# Designing a minibinder against a transcriptional regulator from Halapricum desulfuricans

The target is an HTH-domain transcriptional regulator from Halapricum desulfuricans, or possibly one domain of it.

Target sequence: MPQSFQEVAAAEPDPDQALAIVFGLNGSERTAYAALCESDEPMSVQELADELDCALTTAYRIVDTLEAHRLVESKIIRDSTCQRSVYEAADPAVVAERMEAQVDQAYTDCRNAVETFATDPVADCGLFESGDRK

Starting binder sequence: GEREKQLAVAMNRMQELIDMVEEAIENGTLGEEYDPDDLVDAGDFLVPKLLRLAKDEEIVRKIKGQAKKFASLMEKKFSSEKLEEFKNEFVN

A model of the two together, with the target as the first chain:
Amino acid sequence: MPQSFQEVAAAEPDPDQALAIVFGLNGSERTAYAALCESDEPMSVQELADELDCALTTAYRIVDTLEAHRLVESKIIRDSTCQRSVYEAADPAVVAERMEAQVDQAYTDCRNAVETFATDPVADCGLFESGDRK
Amino acid sequence: GEREKQLAVAMNRMQELIDMVEEAIENGTLGEEYDPDDLVDAGDFLVPKLLRLAKDEEIVRKIKGQAKKFASLMEKKFSSEKLEEFKNEFVN
């Protein structure tokens, strides 16, 4: 669940918390991204489930979430025995650039909402300064 | 485009799940190495995503074929409420 602005400002954010704040990732999802970043080779869903000590379904849900945020890419590889899907983490530097863009967008959106509040306060505020005209 | 890529990835994931179940049955490891209810939950996650991405009836028929194959394999060794719910929703 996203934290309030005051909670974020009061905390000392670290890089792991950046993924939680920007993408809403839970602990398992952040751990999975880190594991994929640290891995020398792309991982299958089964390998990821084993690494995280989680159910196969949980691993499928995790990679689906990571892929929706473009934090991983799926590839099909052929080794000597089979063809299977594997997942590779997106470059953390590229991810950081994207997170910065999302923070900038959220800041802009928040500023617009604050500005709208100042010029057209509505019923949630309940103050006389609203433009109560028909 | 992007939708076609997402569909291809999801169909490959579903086929991999089917292959995994088939191998587990052949090796006698269903229920030992894999929790059958977790495998059904994985199918229950993948199939709706496929149906949402499908553009035409031919693709929908392929997806339902995959769901039917998956359920048929699971039924060989496993019976549960989750499997019956999966069949009622996606197969029957």
């Amino acid at each position: 669940m996203p934290q309030s602005f005051q909670e974020v400002a009061a905390a000392e954010p670290d890089p792991d918390q950046a993924l939680a704040i920007v993408f809403g990732l839970n602990g398992s999802e952040r751990t999975a991204y880190a594991a994929l970043c640290e891995s020398d080779e792309p991982m299958s869903v089964q390998e990821l489930a084993d690494e995280l000590d989680c159910a196969l379904t949980t691993a499928y849900r995790i990679v689906d979430t990571l892929e929706a945020h473009r934090l991983v890419e799926s590839k099909i590889i052929r080794d000597s025995t089979c063809q299977r899907s594997v997942y590779e983490a997106a470059d953390p530097a590229v991810v950081a650039e994207r997170m910065e863009a999302q923070v900038d967008q959220a800041y802009t959106d928040c500023r617009n909402a604050v500005e709208t509040f100042a010029t057209d306060p509505v019923a949630d505020c309940g103050l006389f300064e609203s433009g109560d005209r028909k | 485009g992007e939708r076609e890529k997402q569909l291809a990835v999801a169909m490959n994931r579903m086929q991999e799940l089917i292959d995994m179940v088939e191998e587990a049955i052949e090796n006698g490891t269903l229920g030992e190495e894999y929790d059958p209810d977790d495998l059904v939950d994985a199918g229950d996650f993948l199939v709706p995503k496929l149906l949402r991405l499908a553009k035409d009836e031919e693709i929908v028929r392929k997806i339902k074929g995959q769901a039917k194959k998956f359920a048929s394999l699971m039924e060989k060794k496993f019976s549960s409420e989750k499997l019956e719910e999966f069949k009622n929703e996606f197969v029957n």

All structures and effects described here are predictions from a structural model, and none has been verified by measurement.

## L17D

What happens when L17, in the binder's first helix, becomes aspartate? The mutation is predicted to be beneficial. The leucine only grazes the target's L56 and Y60, whereas aspartate accepts a hydrogen bond from the Y60 hydroxyl, probably a better use of this position. Other contacts shift too: binder V9 gains contacts with target K75 and S85, while binder R13 loses its salt bridge to target E67. This mutant becomes the reference, the best design so far and the basis for further mutations.

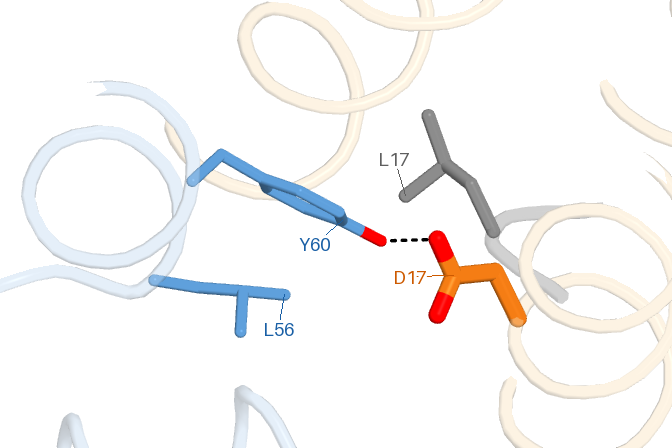
L17D beside the target's L56 and Y60, with the old side chain in gray, the new one in orange and target residues in blue. Throughout, dashed lines are the polar contacts of just the one model drawn; the text follows the consensus of the predictions, so the two can differ.

## D38T and F45I

Can the second helix take threonine at 38 together with isoleucine at 45? The pair is predicted to be strongly deleterious, and the model finds no reliable placement for the binder. In the reference, D38 hydrogen-bonds to the target's T57 and the backbone of L56 and T57, while F45 lies against target Y60, R61 and D64. The mutant gives up both a carboxylate and an aromatic ring, so either loss could be responsible. Neither mutation is kept.

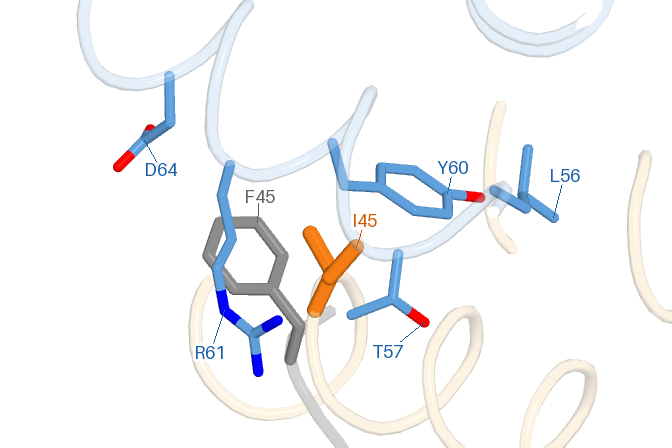
F45I laid onto the reference pose, with target L56, T57, Y60, R61 and D64.

## K49Y

How does tyrosine fare in place of K49, further along the second helix? This mutant is far inferior by the score and has no dependable binding pose. The lysine forms salt bridges with the target's D64 and E67. An uncharged tyrosine cannot, which probably explains the result. The reference keeps its lysine.

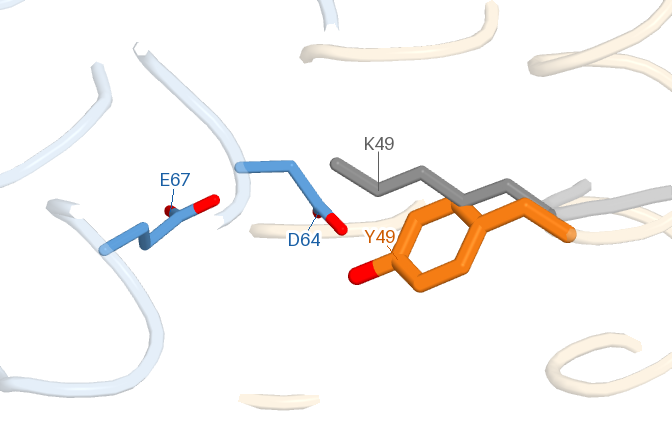
K49Y superimposed on the reference pose, near target D64 and E67.

## D38L

What if position 38 alone changes, this time to leucine? The prediction is that this is very harmful, with the binder's position left uncertain. Leucine is close to aspartate in shape, but its side chain cannot accept hydrogen bonds. The backbone NH groups of target L56 and T57, at the start of a helix, are natural partners for a carboxylate, and a hydrocarbon would likely leave them unsatisfied. D38 stays.

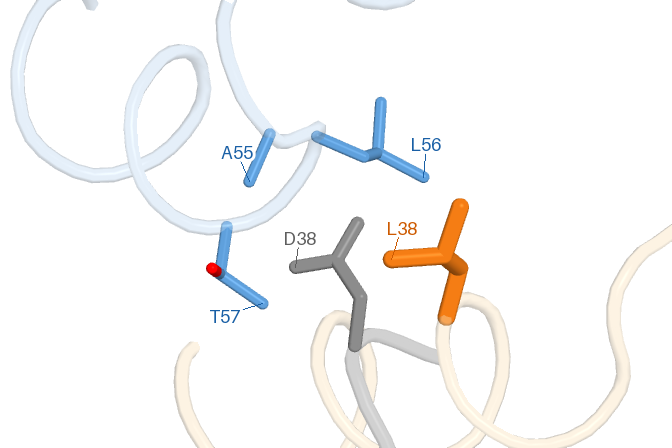
D38L next to the target's A55, L56 and T57.

## P48S and S72E

What comes of pairing P48S in the second helix with S72E in the third? Together they are predicted to be highly beneficial. Neither position holds a lasting contact with the target, before or after, but binder A42 now rests on target T57, and binder R52 gains a salt bridge to target D64. Proline disrupts helical hydrogen bonding, so its removal may let the second helix sit better. That is only an inference, and the glutamate could contribute as well. The double mutant is the new reference.

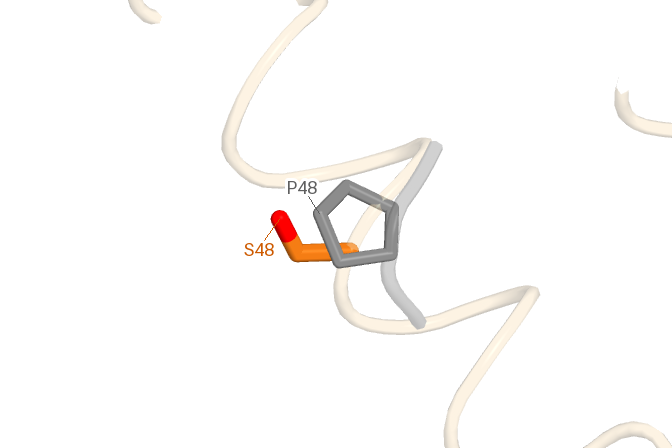
P48S, with no target residue close enough to be drawn.

## V9D

Is there a place for aspartate at position 9 of the first helix? By the score, the mutant is greatly inferior, and no trustworthy complex emerges. V9 nestles against the target's strand residues S74, K75, I76 and S85. Aspartate would remove that nonpolar packing and probably bury a charge at the cost of its surrounding water. Valine is retained.

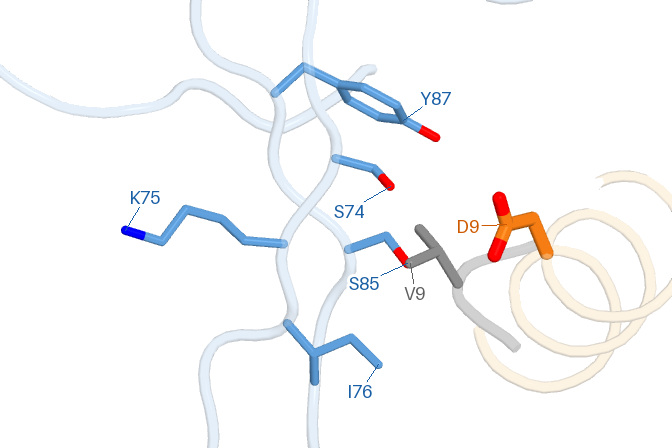
V9D among the target's S74, K75, I76, S85 and Y87.

## R13D

One turn along the same helix, what does reversing the charge of R13 do? It is predicted to be helpful. The arginine lies against the target's Y60 and S85 and hydrogen-bonds to Y60. Aspartate keeps the Y60 packing and a backbone hydrogen bond to S85, and makes a new hydrogen bond to target Y87. Nearby, binder V9 reaches target Y87, binder N12 bonds to target Q83, and binder D17 settles against target Y60. The shorter side chain may let the helix fit more snugly. R13D joins the reference.

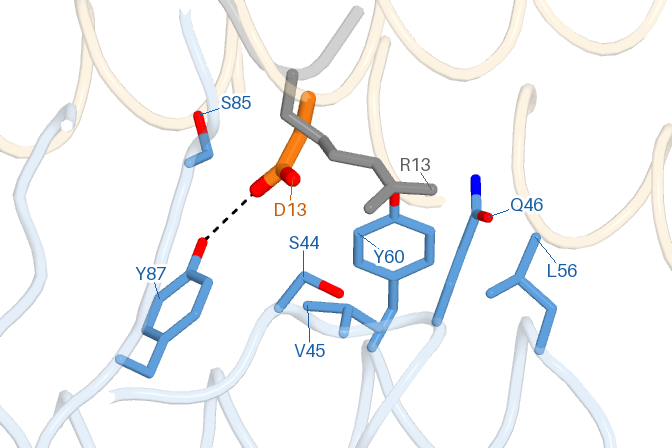
R13D with the target's V45, Q46, L56, Y60, S85 and Y87 among the residues around it.

## D13K and M20A

Suppose position 13 becomes lysine while M20, also in the first helix, becomes alanine? The combination is predicted to be severely deleterious, leaving no credible pose. Lysine cannot accept a hydrogen bond from target Y87 as D13 can, whereas M20 only brushes target Q46 and L56. This casts suspicion on the lysine, but the methionine may support the binder's own fold, and the effects cannot be separated. Both mutations are dropped.

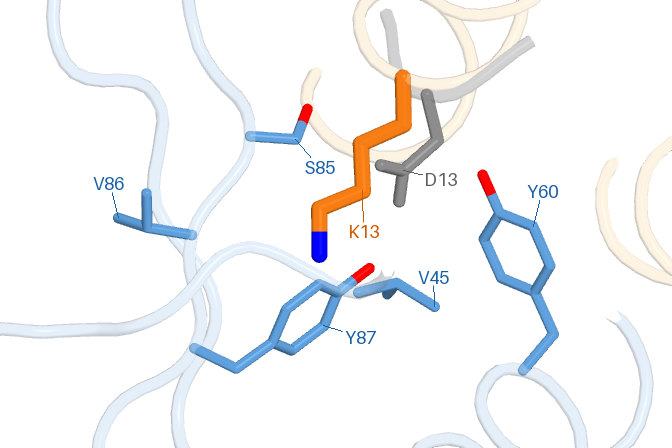
D13K placed on the reference pose, with target V45, Y60, S85, V86 and Y87.

## E33M

How does the design respond to methionine at E33, in the loop between the first two helices? The change is predicted to be neutral. The glutamate sits near the like-charged D50 of the target, and methionine removes that pairing without forming a stable contact of its own. Any repulsion is probably weak at this edge of the interface. The reference is unchanged.

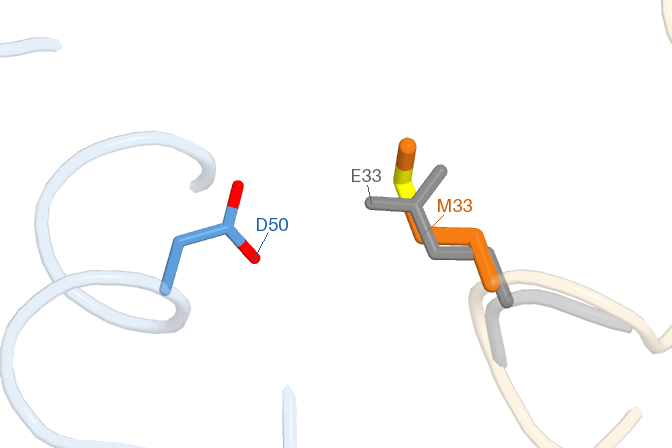
E33M near the target's D50.

## D17L

What does returning position 17 to leucine do in the present design? It is predicted to be harmless, though it brings no gain. D17 hydrogen-bonds to the target's Q46 and Y60, and leucine trades both bonds for a faint touch on target L56. The contacts do not explain why this costs so little. Perhaps the mutations adopted since L17D make its bonds less important, a reminder that a residue's value can depend on the rest of the design. The reference keeps D17.

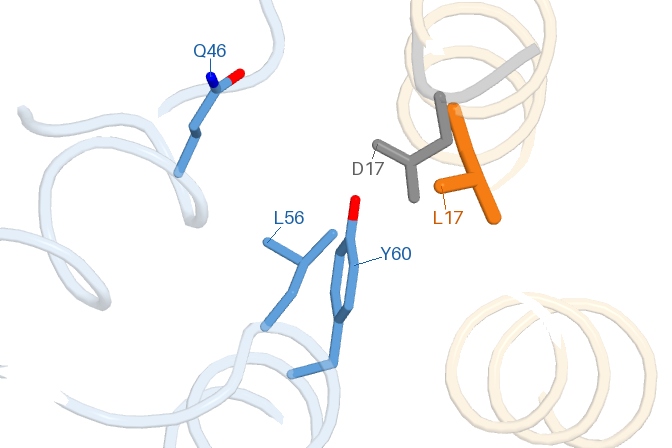
D17L alongside target Q46, L56 and Y60.

## D13I

Would isoleucine suit position 13, between two target tyrosines? The mutation is predicted to be very harmful. Isoleucine does lie against target Y60, S85 and Y87, but the hydrogen bonds to S85 and Y87 disappear. Binder V9 also loses contact with target Y87, and binder N12 loses its packing and a backbone bond at target Q83. Nonpolar contact seems a poor substitute for this polar network, so D13 remains.

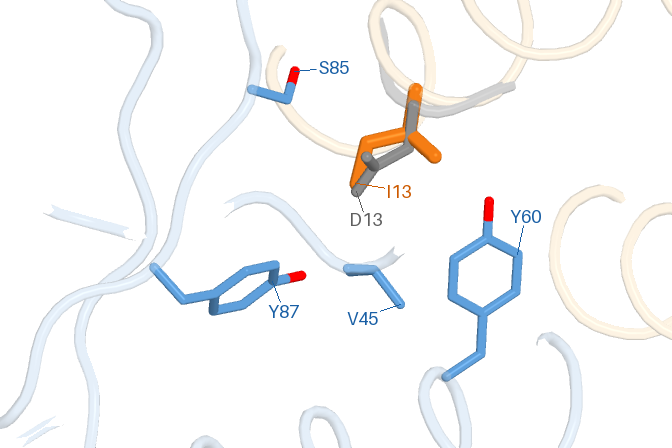
D13I facing the target's V45, Y60, S85 and Y87.

## D13E

And if position 13 takes glutamate, one methylene longer? The predicted effect is neutral. Glutamate preserves the charge and the hydrogen bond to target Y87, and touches target Y60 and S85. The fit adjusts elsewhere: binder Y34 gains a hydrogen bond to target D50, while binder D38 loses its bonds to the target backbone at L56 and T57. Either acid appears to serve at 13, and the reference stays with aspartate.

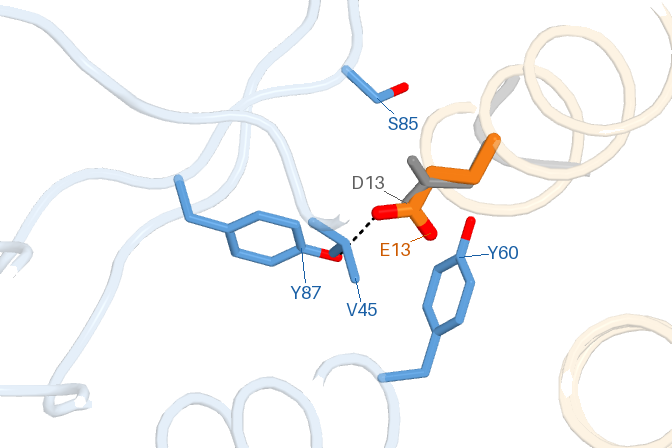
D13E with target V45, Y60, S85 and Y87.

## K49I

What does isoleucine do at position 49? The mutant is much inferior by the score, and the model cannot place it with confidence. Like tyrosine, isoleucine has no charge to offer the target's D64 and E67. Two quite different neutral side chains now give the same result, which suggests that the positive charge matters. K49 is kept.

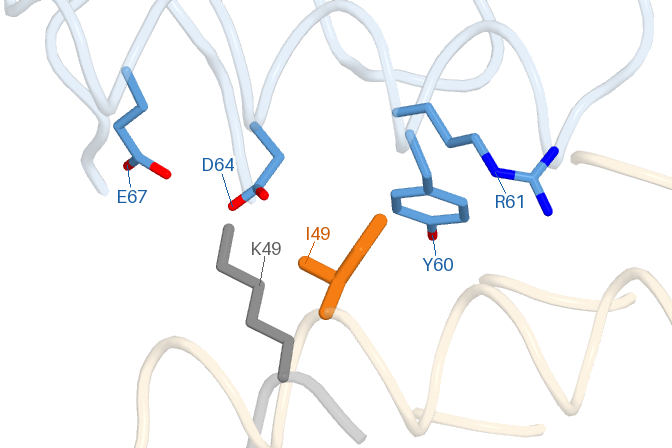
K49I overlaid on the reference pose, with target Y60, R61, D64 and E67.

## Q6M

Does it matter whether Q6, early in the first helix, is glutamine or methionine? The swap is predicted to be harmless. Both side chains rest against the target's E67, so this contact apparently does not need the amide. With nothing gained, the reference keeps glutamine.

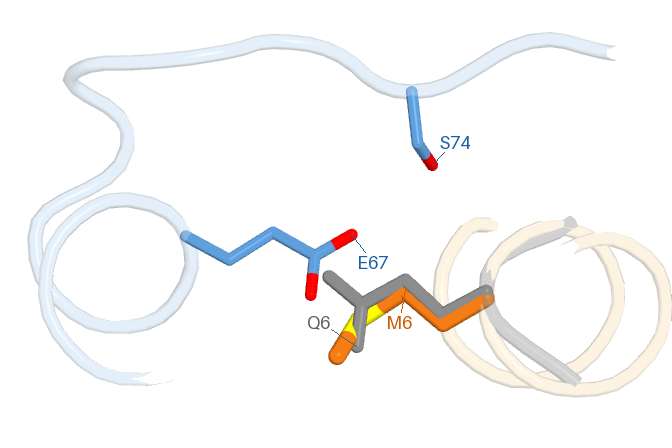
Q6M near the target's E67 and S74.

## D13Y and L46V

How does tyrosine at 13 work together with valine at 46, in the second helix? This pair is predicted to be strongly deleterious. The tyrosine touches target V45, Y60, S85 and Y87 and still hydrogen-bonds to Y87, while the valine, like the leucine before it, meets target Y60. However, the backbone bond from 13 to target S85 is gone, binder Q6 leaves target E67, and binder V9 leaves target K75 and Y87. The large ring may push the first helix away, although valine, which is less suited to helices, could share the blame. Neither is carried forward.

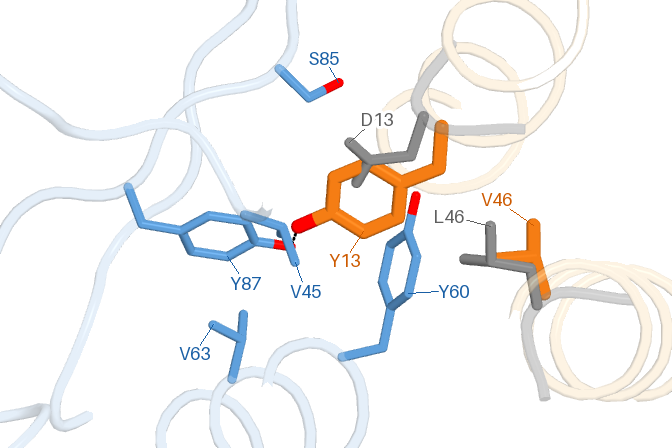
D13Y and L46V with the target's V45, Y60, V63, S85 and Y87.

## F45E

What follows from putting glutamate at 45, near the target's R61? The mutation is predicted to be highly harmful, and no convincing pose is found. The phenylalanine ring spreads across target Y60, R61 and D64. Glutamate might pair with the arginine, but it would lose that broad surface and bring a negative charge close to D64, costs that probably dominate. F45 stays.

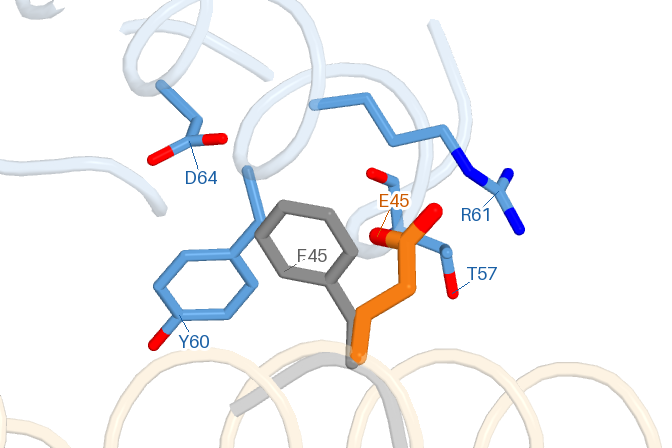
F45E set onto the reference pose, with target T57, Y60, R61 and D64.

## Y34R

What about arginine in place of the binder's loop residue Y34? The result is predicted to be neutral. Tyrosine leans on the target's L56, whereas arginine forms a salt bridge with target D50 and a hydrogen bond to the backbone of target Q46. The new polar contacts may simply balance the lost packing, especially as exposed salt bridges compete with water. The reference is not replaced.

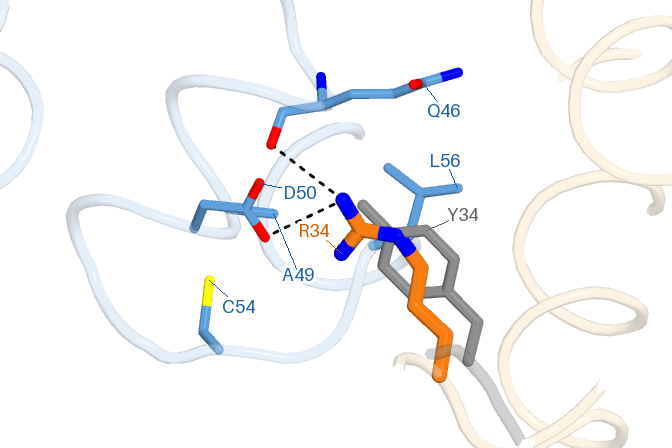
Y34R with the target's Q46, A49, D50, C54 and L56.

## K5E

Is the design sensitive to a charge reversal at K5, near the start of the first helix? By the score, the mutant is neither superior nor inferior. The lysine lies against target S74 and hydrogen-bonds to its backbone, while glutamate only skims target S74 and K75. This peripheral bond seems to contribute little. The reference retains K5.

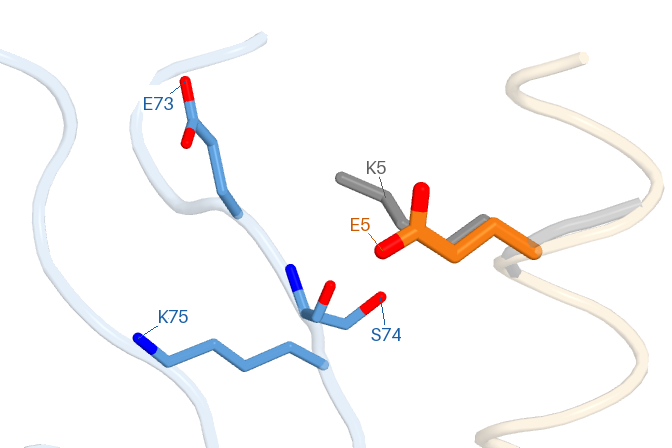
K5E beside target E73, S74 and K75.

## L46F

How does phenylalanine do at position 46, facing the target's Y60? It is predicted to be severely deleterious, with no well-defined complex. L46 already sits against that tyrosine. Aromatic rings can stack favorably, but here the larger side chain may crowd Y60 or the binder's own helices. Leucine is kept.

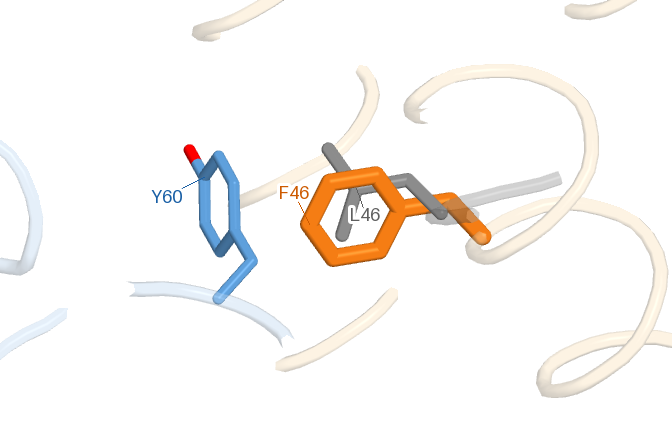
L46F next to the target's Y60.

## The resulting design

The best design overall carries R13D, L17D, P48S and S72E. It is far superior to the starting binder by the score, and its interface is predicted with confidence.

Final binder sequence: GEREKQLAVAMNDMQEDIDMVEEAIENGTLGEEYDPDDLVDAGDFLVSKLLRLAKDEEIVRKIKGQAKKFAELMEKKFSSEKLEEFKNEFVN

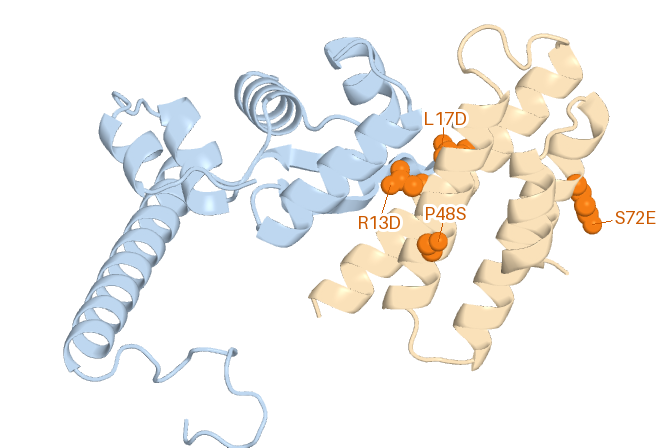
The whole final complex, with the target in pale blue, the binder in pale orange and the side chains that differ from the start as orange spheres.

## What this target wants from a binder

The predictions favor two helices that meet around the target's Y60. On the first, they favor a small nonpolar residue such as valine at 9, against the target's strands from S74 to I76 and at S85 and Y87. Position 13 does best with aspartate or glutamate, hydrogen-bonded to target Y87. Aspartate at 17 helps early on but later appears dispensable.

On the second helix, the predictions favor aspartate at 38 for target L56 and T57, phenylalanine at 45 across target Y60, R61 and D64, and leucine at 46 against Y60. Lysine at 49 suits the acidic patch of target D64 and E67, where binder R52 adds a salt bridge to D64. Serine at 48 and glutamate at 72 are favored as a pair, though neither contacts the target steadily.

The substitutions to avoid, according to the model, are an acid at 9 or 45, an aliphatic side chain such as isoleucine at 13 or leucine at 38, a larger ring at 46, and loss of the charge at 49. Binder positions 5, 6, 33 and 34 each accept the one replacement tried, and look like the places with the most freedom.